# Reviewing a minibinder against a hemerythrin domain protein

A tyrosine on one of the target's helices offers both an aromatic ring to lean against and a hydroxyl for hydrogen bonding. Around it lie charged side chains, nonpolar patches and a proline-rich loop. The target is a hemerythrin domain-containing protein from Pseudonocardia parietis, and the binder is a helical miniprotein of 63 residues. Plausible as they may seem, all structures and binding effects here are predictions, not measurements.

Target sequence: MAQAPTGTAGDVVDELTRDHKEALETLAQVSRKSTTLLERRTLIDTVIGEVVRHSVAEEMYVYPVMRDRFDDGAEMVDHDADEHAQLERVMLELEKTDPGEGRFDELVGEMTEALRHHAEDEENEQFPRLRAHVDPDTLQKMREQVDRAKQIAPTRPHPDAPNSEVFHKLAGPGVGMIDRMRDRLSGRLGS

Starting binder: MEEYEKRYKEVYDSLKSEYAKEVLKEYFDAFKKLYDLGLSEEEAKDIFDVMVYIVKRFYEKYR

The two are predicted to dock like this:
């Protein structure tokens, strides 16, 4: 009994698939008639953060494995990188657009379609191939790497420039990294 | 840690944005604290690599 059964712990593919589902569900909620303008801003900012963190984790720890292990890996990763760039451009414009404007609705639709296309490319072909070419222990290590990257990554595609006093005295990126990573280390001591 | 301090300086000197340099310093100060808590070699490499990537990917475009 050296390995946990498949599906009980989940691997990097399960986590990234869940990210796609949750982001698309949040985007659908933004578009509902019952969602207020304040809720639209809050929800869109939330999903932007989730997508930015997801994209960093994939770029750092998933795409290099695909590039290395797949015969067409370089072309596939270039395509995925283009999808991330498209998402980033839409998210940047969403941040600058008032939730009450018709352009906001158009951009939400654009983000949704780009994310759906990205998720379909990965879930229908790339992730099954990843599981076929990468052993379960490595997929679990990739999940740990993805989790660390997501904890360190920014929550906006264009992070605001900190001033030095505020950056150092209020929870800047480095302080947040310490807090999040300290929790992971505590879990390690518990195991 | 001597290797990471050397790599940090190399990245720092390579950045064009003063803002990116400030963010990198903030990240590296935090990294040093985590390193002192007992990171494995794999953990330390991953954390350092991610922070460099983030600085270049998101912060280098500022002035």
């Amino acid at each position: 009994m050296a390995q946990a059964p498949t599906g009980t712990a989940g691997d990097v593919v399960d986590e990234l698939t869940r990210d796609h589902k949750e982001a698309l569900e949040t985007l659908a909620q933004v578009s509902r008639k019952s969602t207020t303008l304040l809720e639209r801003r809050t929800l869109i900012d939330t999903v932007i953060g989730e997508v930015v963190r997801h994209s960093v984790a994939e770029e750092m720890y998933v795409y290099p494995v695909m590039r290395d292990r797949f015969d067409d890996g370089a072309e596939m990763v270039d395509h995925d990188a283009d999808e991330h760039a498209q998402l980033e451009r839409v998210m940047l414009e969403l941040e600058k657009t008032d939730p009450g404007e018709g352009r906001f609705d158009e951009l939400v639709g654009e983000m949704t379609e780009a994310l759906r296309h990205h998720a379909e490319d990965e879930e229908n072909e790339q992730f099954p191939r990843l599981r076929a070419h990468v052993d379960p222990d490595t997929l679990q290590k990739m999940r740990e790497q993805v989790d660390r990257a997501k904890q360190i990554a920014p929550t906006r595609p264009h992070p605001d420039a900190p001033n030095s006093e505020v950056f150092h005295k209020l929870a800047g990126p480095g302080v947040g990294m310490i807090d999040r990573m300290r929790d992971r280390l505590s879990g390690r001591l518990g195991s | 840690m001597e290797e990471y301090e050397k790599r940090y300086k190399e990245v720092y000197d390579s950045l064009k944005s003063e803002y990116a340099k400030e963010v990198l310093k903030e990240y590296f100060d935090a990294f040093k604290k985590l390193y002192d808590l007992g990171l494995s070699e794999e953990e330390a490499k991953d954390i350092f690599d991610v922070m460099v990537y983030i600085v270049k990917r998101f912060y280098e475009k500022y002035r």

The binder meets the site mainly through its second and third helices. Each step makes substitutions in the working design, the best binder so far, and is judged against it.

## Step 1: D46S and Y59F

Binder Asp46, on helix 3, hydrogen-bonds to target Tyr61 and Gln145 and forms a salt bridge with Arg148. Binder Tyr59 rests on target Pro159. The pair is computed to be unfavorable and is dropped. Phe59 keeps the proline contact, but Ser46 holds only a hydrogen bond to Arg148. Losing the carboxylate is a likely cost, though the substitutions are not tested separately.

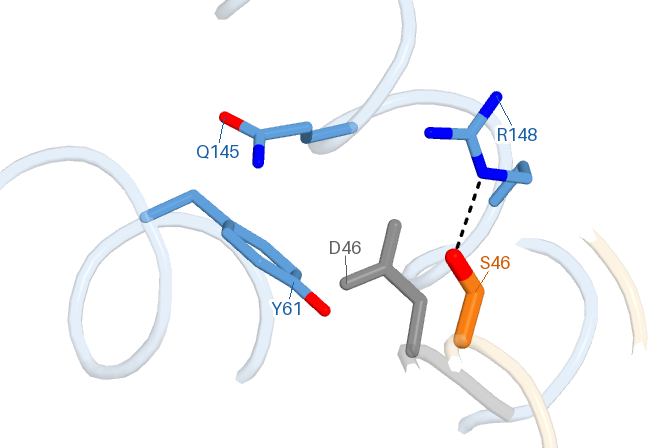
D46S beside target Tyr61, Gln145 and Arg148, with the old side chain in gray, the new one in orange and target residues in blue. Dashes in these pictures mark polar contacts in a single prediction; only those that persist from model to model count as bonds in the text.

## Step 2: Y19F and D46Q

Binder Tyr19, on helix 2, touches target Pro162, while Asp46 pairs with target Arg148. This combination is computed to be unfavorable and is not kept. The binder shifts, and Phe19 adds target Pro159. Gln46 hydrogen-bonds to Arg148 and the Gln145 backbone, but a neutral amide cannot form the salt bridge, which may explain the loss.

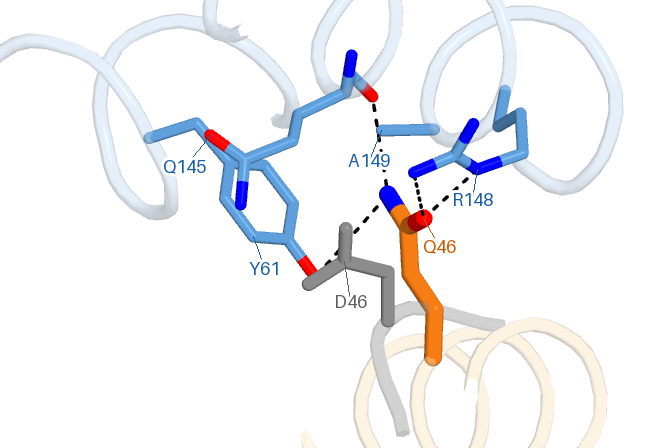
D46Q with target Tyr61, Gln145, Arg148 and Ala149.

## Step 3: D46N and Y53Q

Along with Asp46, this step replaces binder Tyr53, which lies against target Val56, Glu59 and Met60 on helix 3 and hydrogen-bonds to Glu59. The result is computed to be strongly unfavorable. The discarded variant has no reliable placement on the target, perhaps because it gives up a charge and a broad aromatic surface together.

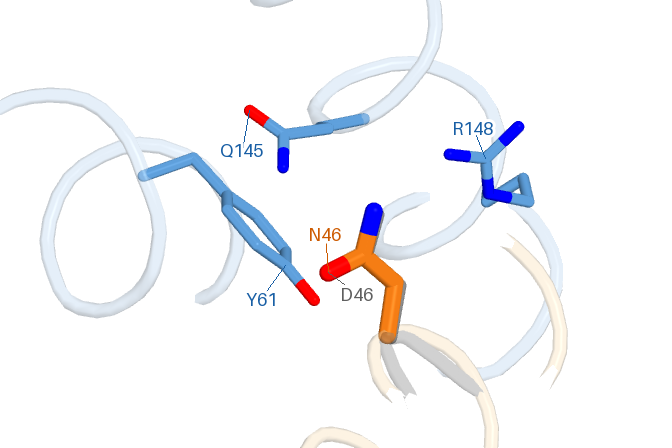
D46N, laid onto the earlier design's pose, near target Tyr61, Gln145 and Arg148.

## Step 4: Y19M and Y53L

Two binder tyrosines change: Tyr19 beside target Pro162, and Tyr53 over target Val56, Glu59 and Met60. Computed to be strongly unfavorable, the pair is set aside. No trustworthy complex emerges. Leucine, although hydrophobic, cannot supply the hydrogen bond to Glu59, but the change at position 19 may share the blame.

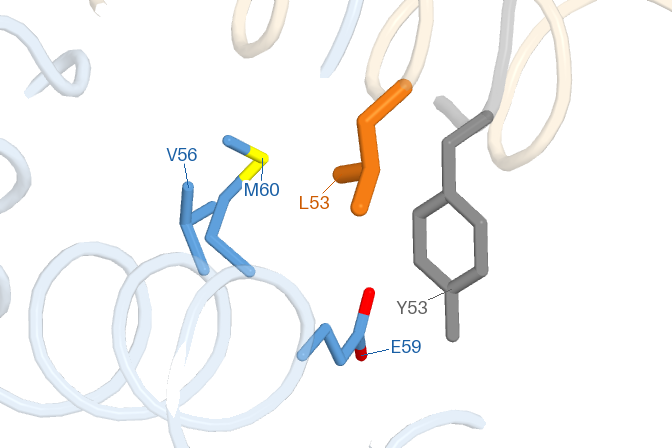
Y53L with target Val56, Glu59 and Met60.

## Step 5: F58N

Binder Phe58, near the end of helix 3, nestles among target Val52, Val56, Pro154, Pro157 and Pro159. On its own, the substitution is computed to be unfavorable, so phenylalanine stays. Asn58 merely grazes target Glu88. A small polar amide probably leaves this nonpolar pocket unfilled.

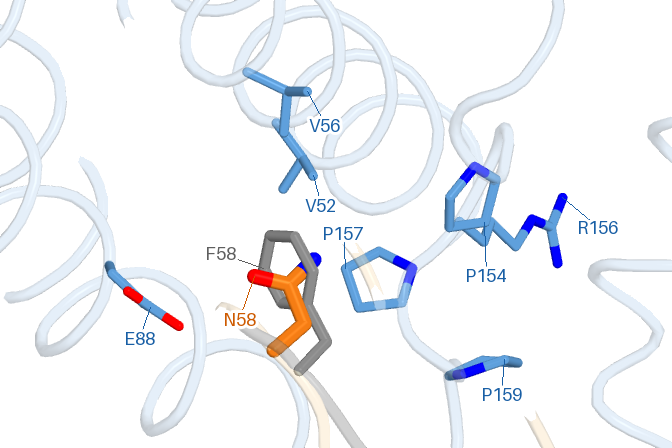
F58N amid target Val52, Val56, Glu88, Pro154, Pro157 and Pro159.

## Step 6: L37A

Binder Leu37, on helix 2, makes only glancing contact with target Arg182. Trimming it is computed to be favorable, and L37A enters the working design. Ala37 has no persistent target contact in this model, and binder Lys61 loses its salt bridge with target Glu88. The contacts do not explain the gain.

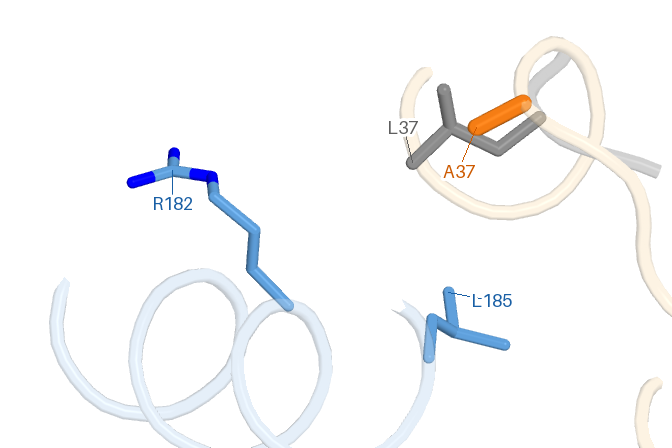
L37A near target Arg182 and Leu185.

## Step 7: V50T and I54V

On helix 3, binder Val50 sits against target Met60, Tyr61, Ala149 and Ile152, and binder Ile54 against Ile152, Ala153 and Pro154. Together the substitutions are computed to be favorable, and both carry forward.

Thr50 keeps Ala149 and Ile152 and hydrogen-bonds to Tyr61, while binder Asp46 gives up a hydrogen bond to that tyrosine. Val54 touches only Pro154, and binder Tyr62 gains a bond to the target's Pro159 backbone. Threonine, shaped like valine but bearing a hydroxyl, seems suited to this partly polar spot, though neither substitution can be credited alone.

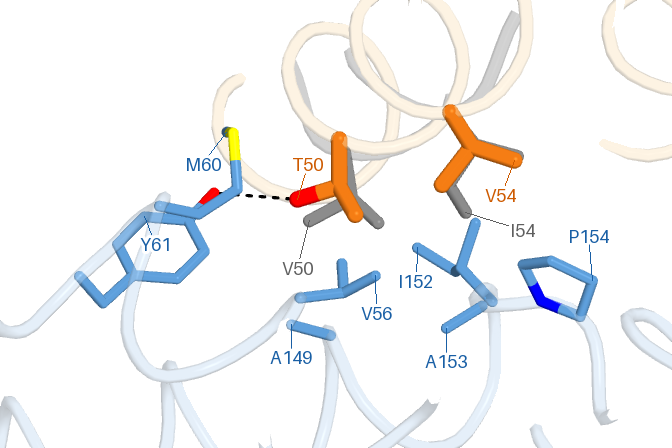
V50T and I54V with target Met60, Tyr61, Ala149, Ile152, Ala153 and Pro154.

## Step 8: A37G and Y62K

Binder Ala37 now touches target Leu189. Tyr62, in the binder's tail, lies along target His158, Pro159 and Ala161, hydrogen-bonding to His158 and the Pro159 backbone. The exchange is computed to be neutral, and the working design stands. Neither new residue holds a steady contact, and binder Glu43 loses a salt bridge with target Arg188, so these peripheral interactions appear dispensable.

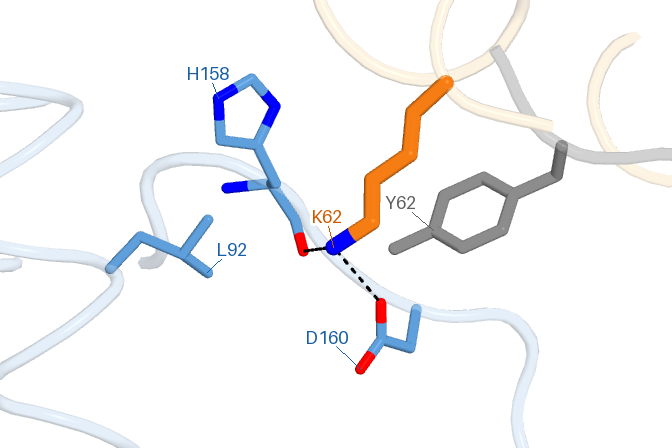
Y62K, with the old binder laid onto the new pose, near target Leu92, His158 and Asp160.

## Step 9: R57Q and K61R

Binder Arg57, on helix 3, forms salt bridges with target Glu59 and Glu88, while Lys61 in the tail touches target His158. The model computes this pair to be strongly unfavorable, and it is rejected. The binder's position becomes uncertain. Removing the positive charge between the glutamates is a plausible cause, and an arginine farther along apparently does not compensate.

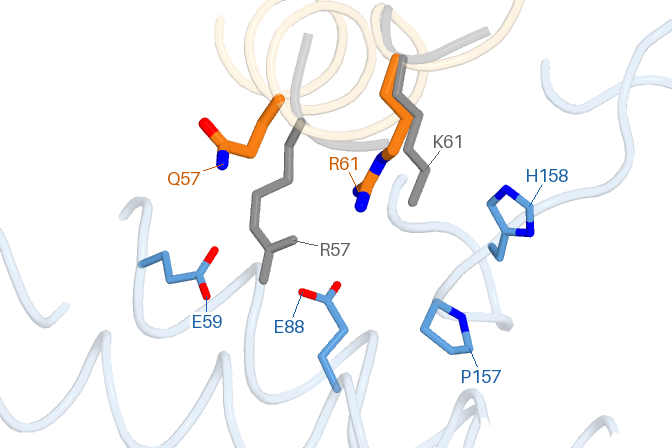
R57Q and K61R, laid onto the earlier design's pose, with target Glu59, Glu88, Pro157 and His158.

## Step 10: F58P

Binder Phe58 still occupies the target's pocket of valines and prolines. Proline here is computed to be unfavorable and is not adopted. The binder moves, Pro58 touches only target His158, and binder Tyr62 loses its bond to the Pro159 backbone. As with asparagine, the likely problem is a vacated pocket, and proline may also distort the helix.

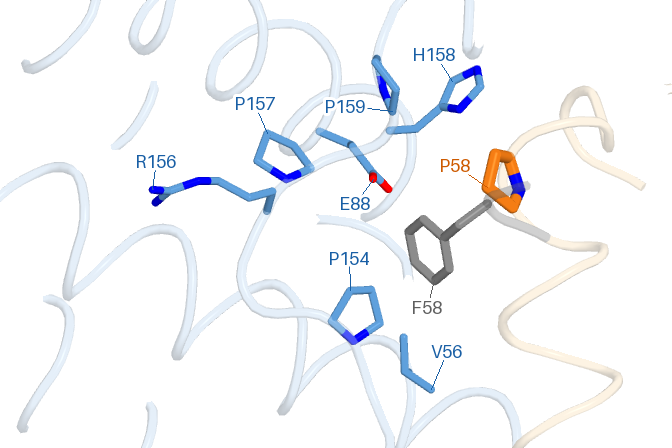
F58P with target Val56, Pro154, Pro157, His158 and Pro159.

## Step 11: Y19R and G38A

Binder Tyr19 now hydrogen-bonds to the backbone of target Asp160 and leans on Ala161 and Pro162. Gly38, in the loop after helix 2, brushes target Leu185, Arg188 and Leu189. These substitutions are computed to be strongly unfavorable and go no further. With no dependable pose, the cause is open: arginine may fit the target loop poorly, or alanine may strain a turn that needs glycine.

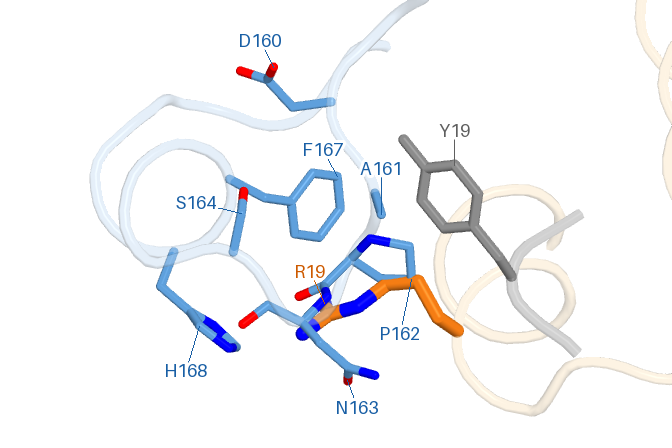
Y19R, laid onto the earlier design's pose, beside target Asp160, Ala161, Pro162 and Phe167.

## Step 12: K33E and Y62P

Binder Lys33, on helix 2, just reaches target Ile178, and Tyr62 is bonded to target His158 and the Pro159 backbone. The pair is computed to be favorable and joins the working design.

Glu33 has no lasting contact here, and Pro62 only skims His158. Binder Arg63 takes over the tyrosine's hydrogen bonds and Met51 gains target Ile152, while helix 2 loses touch with target Pro173, Gly174 and Met177. The benefit may come indirectly, through a rearranged tail.

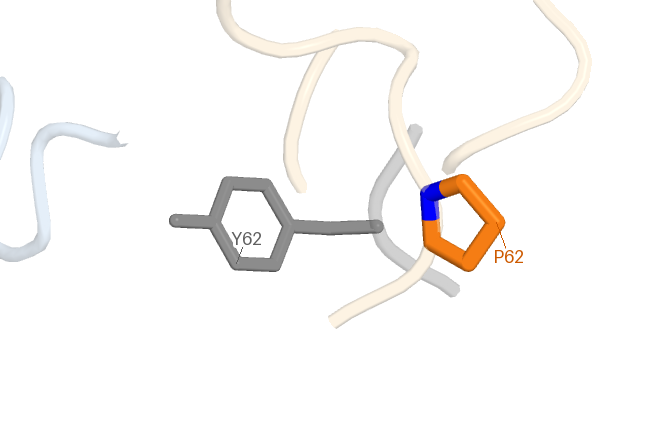
Y62P, with the old binder laid onto the new pose and no target residue close enough to be drawn.

## Step 13: Y19F and F58Y

Binder Tyr19 bonds to the target's Asp160 backbone and touches Pro162, while Phe58 fills the pocket. Moving a hydroxyl from one ring to the other is computed to be favorable, and both substitutions are retained. Phe19 rests on target Asp160 and Ala161, Tyr58 keeps the same pocket contacts, and binder Glu43 gains a salt bridge with target Arg180. Since Y19F also appears in step 2, the loss there may owe more to D46Q.

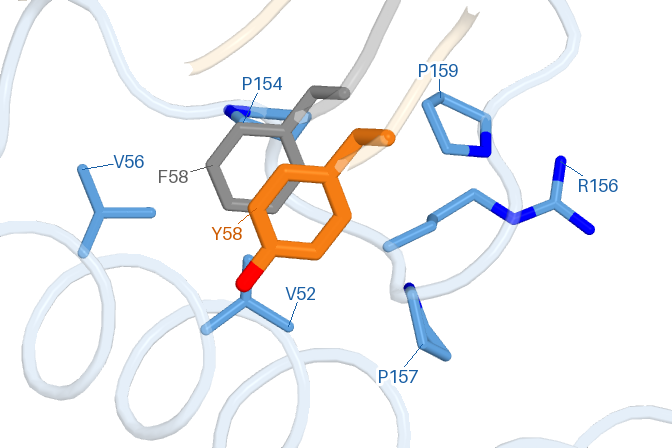
F58Y among target Val52, Val56, Pro154, Pro157 and Pro159.

## Step 14: D49E and Y58F

Binder Asp49, on helix 3, lightly touches target Met60, and Tyr58 sits in the pocket. The outcome is computed to be neutral, leaving the working design unchanged. Both replacements keep their predecessors' contacts, which suggests that the ring at position 58 matters more than its hydroxyl.

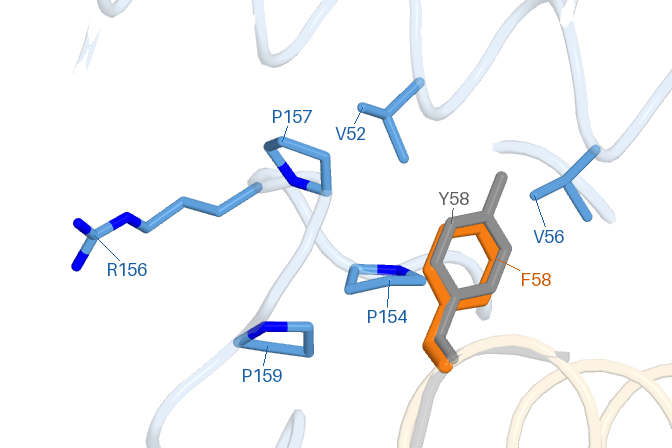
Y58F among target Val52, Val56, Pro154, Pro157 and Pro159.

## Step 15: F19H and E42K

Binder Phe19 lies on target Asp160 and Ala161, and Glu42, early in helix 3, forms a salt bridge with target Lys141. This variant is computed to be unfavorable and is dropped. His19 hydrogen-bonds to Asp160, but the binder shifts and its Glu43 loses target Arg180. Lys42 only grazes target Lys141, Gln145 and Arg148, where like charges probably repel it.

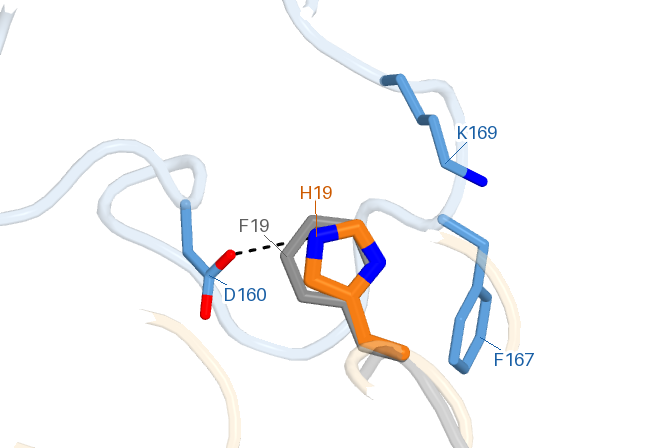
F19H, with the old binder laid onto the new pose, near target Asp160, Phe167 and Lys169.

## Step 16: E42D and R57E

Both binder residues make salt bridges, Glu42 with target Lys141 and Arg57 with target Glu59 and Glu88. Replacing them is computed to be strongly unfavorable, so both stay as they are. The variant cannot be placed with confidence. Asp42 preserves the charge, whereas Glu57 would put an acid between two acids, making it the likelier cause.

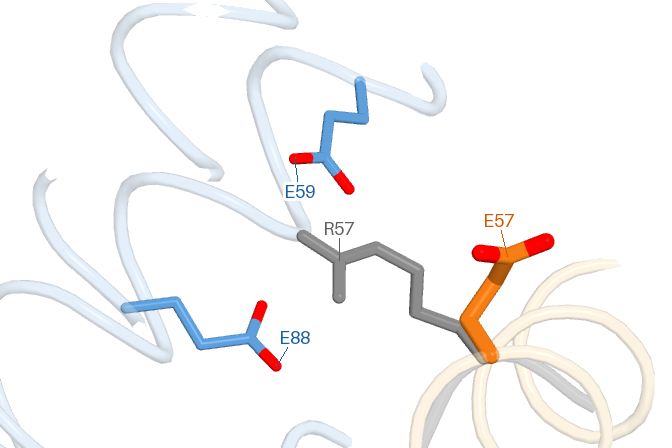
R57E, laid onto the earlier design's pose, facing target Glu59 and Glu88.

## Step 17: L39I and R57E

Binder Leu39, in the loop before helix 3, touches target Met177, and Arg57 bridges the target glutamates. This pair too is computed to be strongly unfavorable and is discarded. Again no credible pose results. The same outcome beside a different conservative substitution strengthens the inference that the charge reversal is responsible.

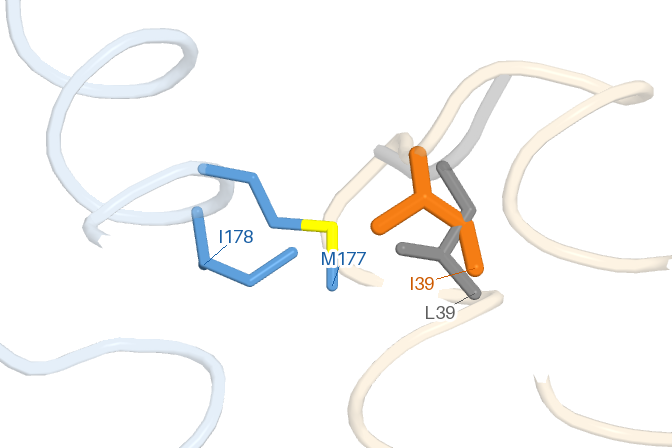
L39I, laid onto the earlier design's pose, near target Met177 and Ile178.

## Step 18: E26S and I47H

Binder Glu26, on helix 2, touches target Pro162, and Ile47, on helix 3, lies against target Arg148, Ile152 and Leu170. The substitutions are computed to be strongly unfavorable and are not kept. In a shifted pose, Ser26 meets target Phe167 and His47 meets Ile152 and Met181. A polar ring may suit this largely nonpolar patch poorly, though E26S could contribute.

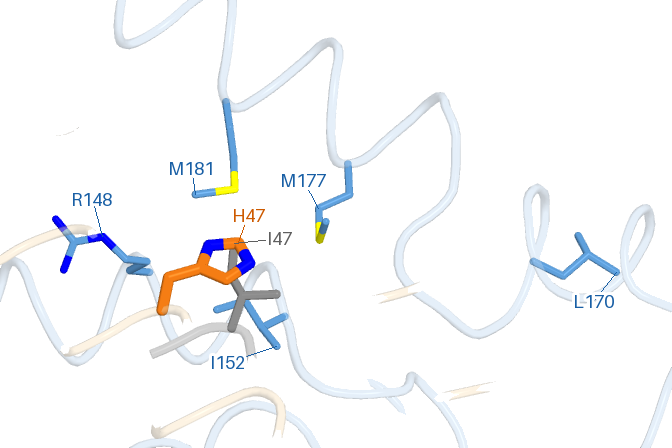
I47H with target Arg148, Ile152, Leu170, Met177 and Met181.

## The best design

The best design comes from step 13 and carries Y19F, K33E, L37A, V50T, I54V, F58Y and Y62P. Relative to the start, it is computed to be strongly favorable, and its interface is predicted with confidence.

Final binder: MEEYEKRYKEVYDSLKSEFAKEVLKEYFDAFKELYDAGLSEEEAKDIFDTMVYVVKRYYEKPR

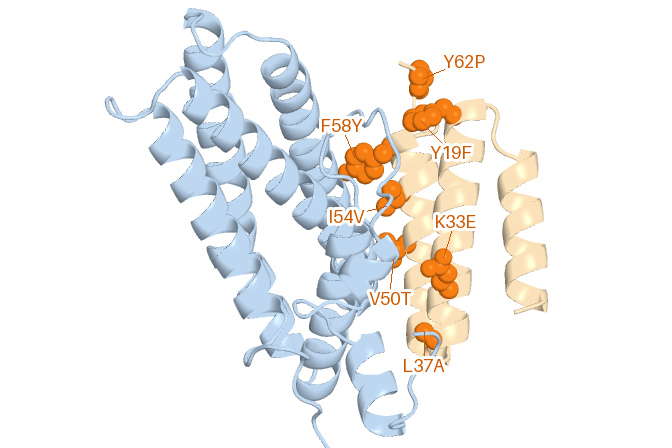
The whole final complex, with the target in pale blue, the binder in pale orange and side chains that differ from the start as orange spheres.

## What this target wants

The predictions favor a binder anchored by helix 3. The clearest preference is for an aromatic ring at binder position 58, phenylalanine or tyrosine, in the target's valine and proline pocket. Asparagine and proline each fare worse there.

Evidence from paired substitutions favors matched charges along that helix: binder Arg57 between target Glu59 and Glu88, Asp46 beside target Arg148 and Gln145, and Glu42 opposite target Lys141. It also supports Tyr53 over target Glu59 and Met60, a nonpolar residue at binder position 47 against target Ile152, and Thr50 with Val54, the threonine bonding to target Tyr61. On helix 2, Phe19 suits the target loop, and Tyr27, never varied, bonds to the target's Ile152 backbone.

The models argue against removing or reversing those charges, replacing the ring at 53, and placing histidine at 47. Binder positions 33, 37, 49 and 62 appear more tolerant and offer the most room for change.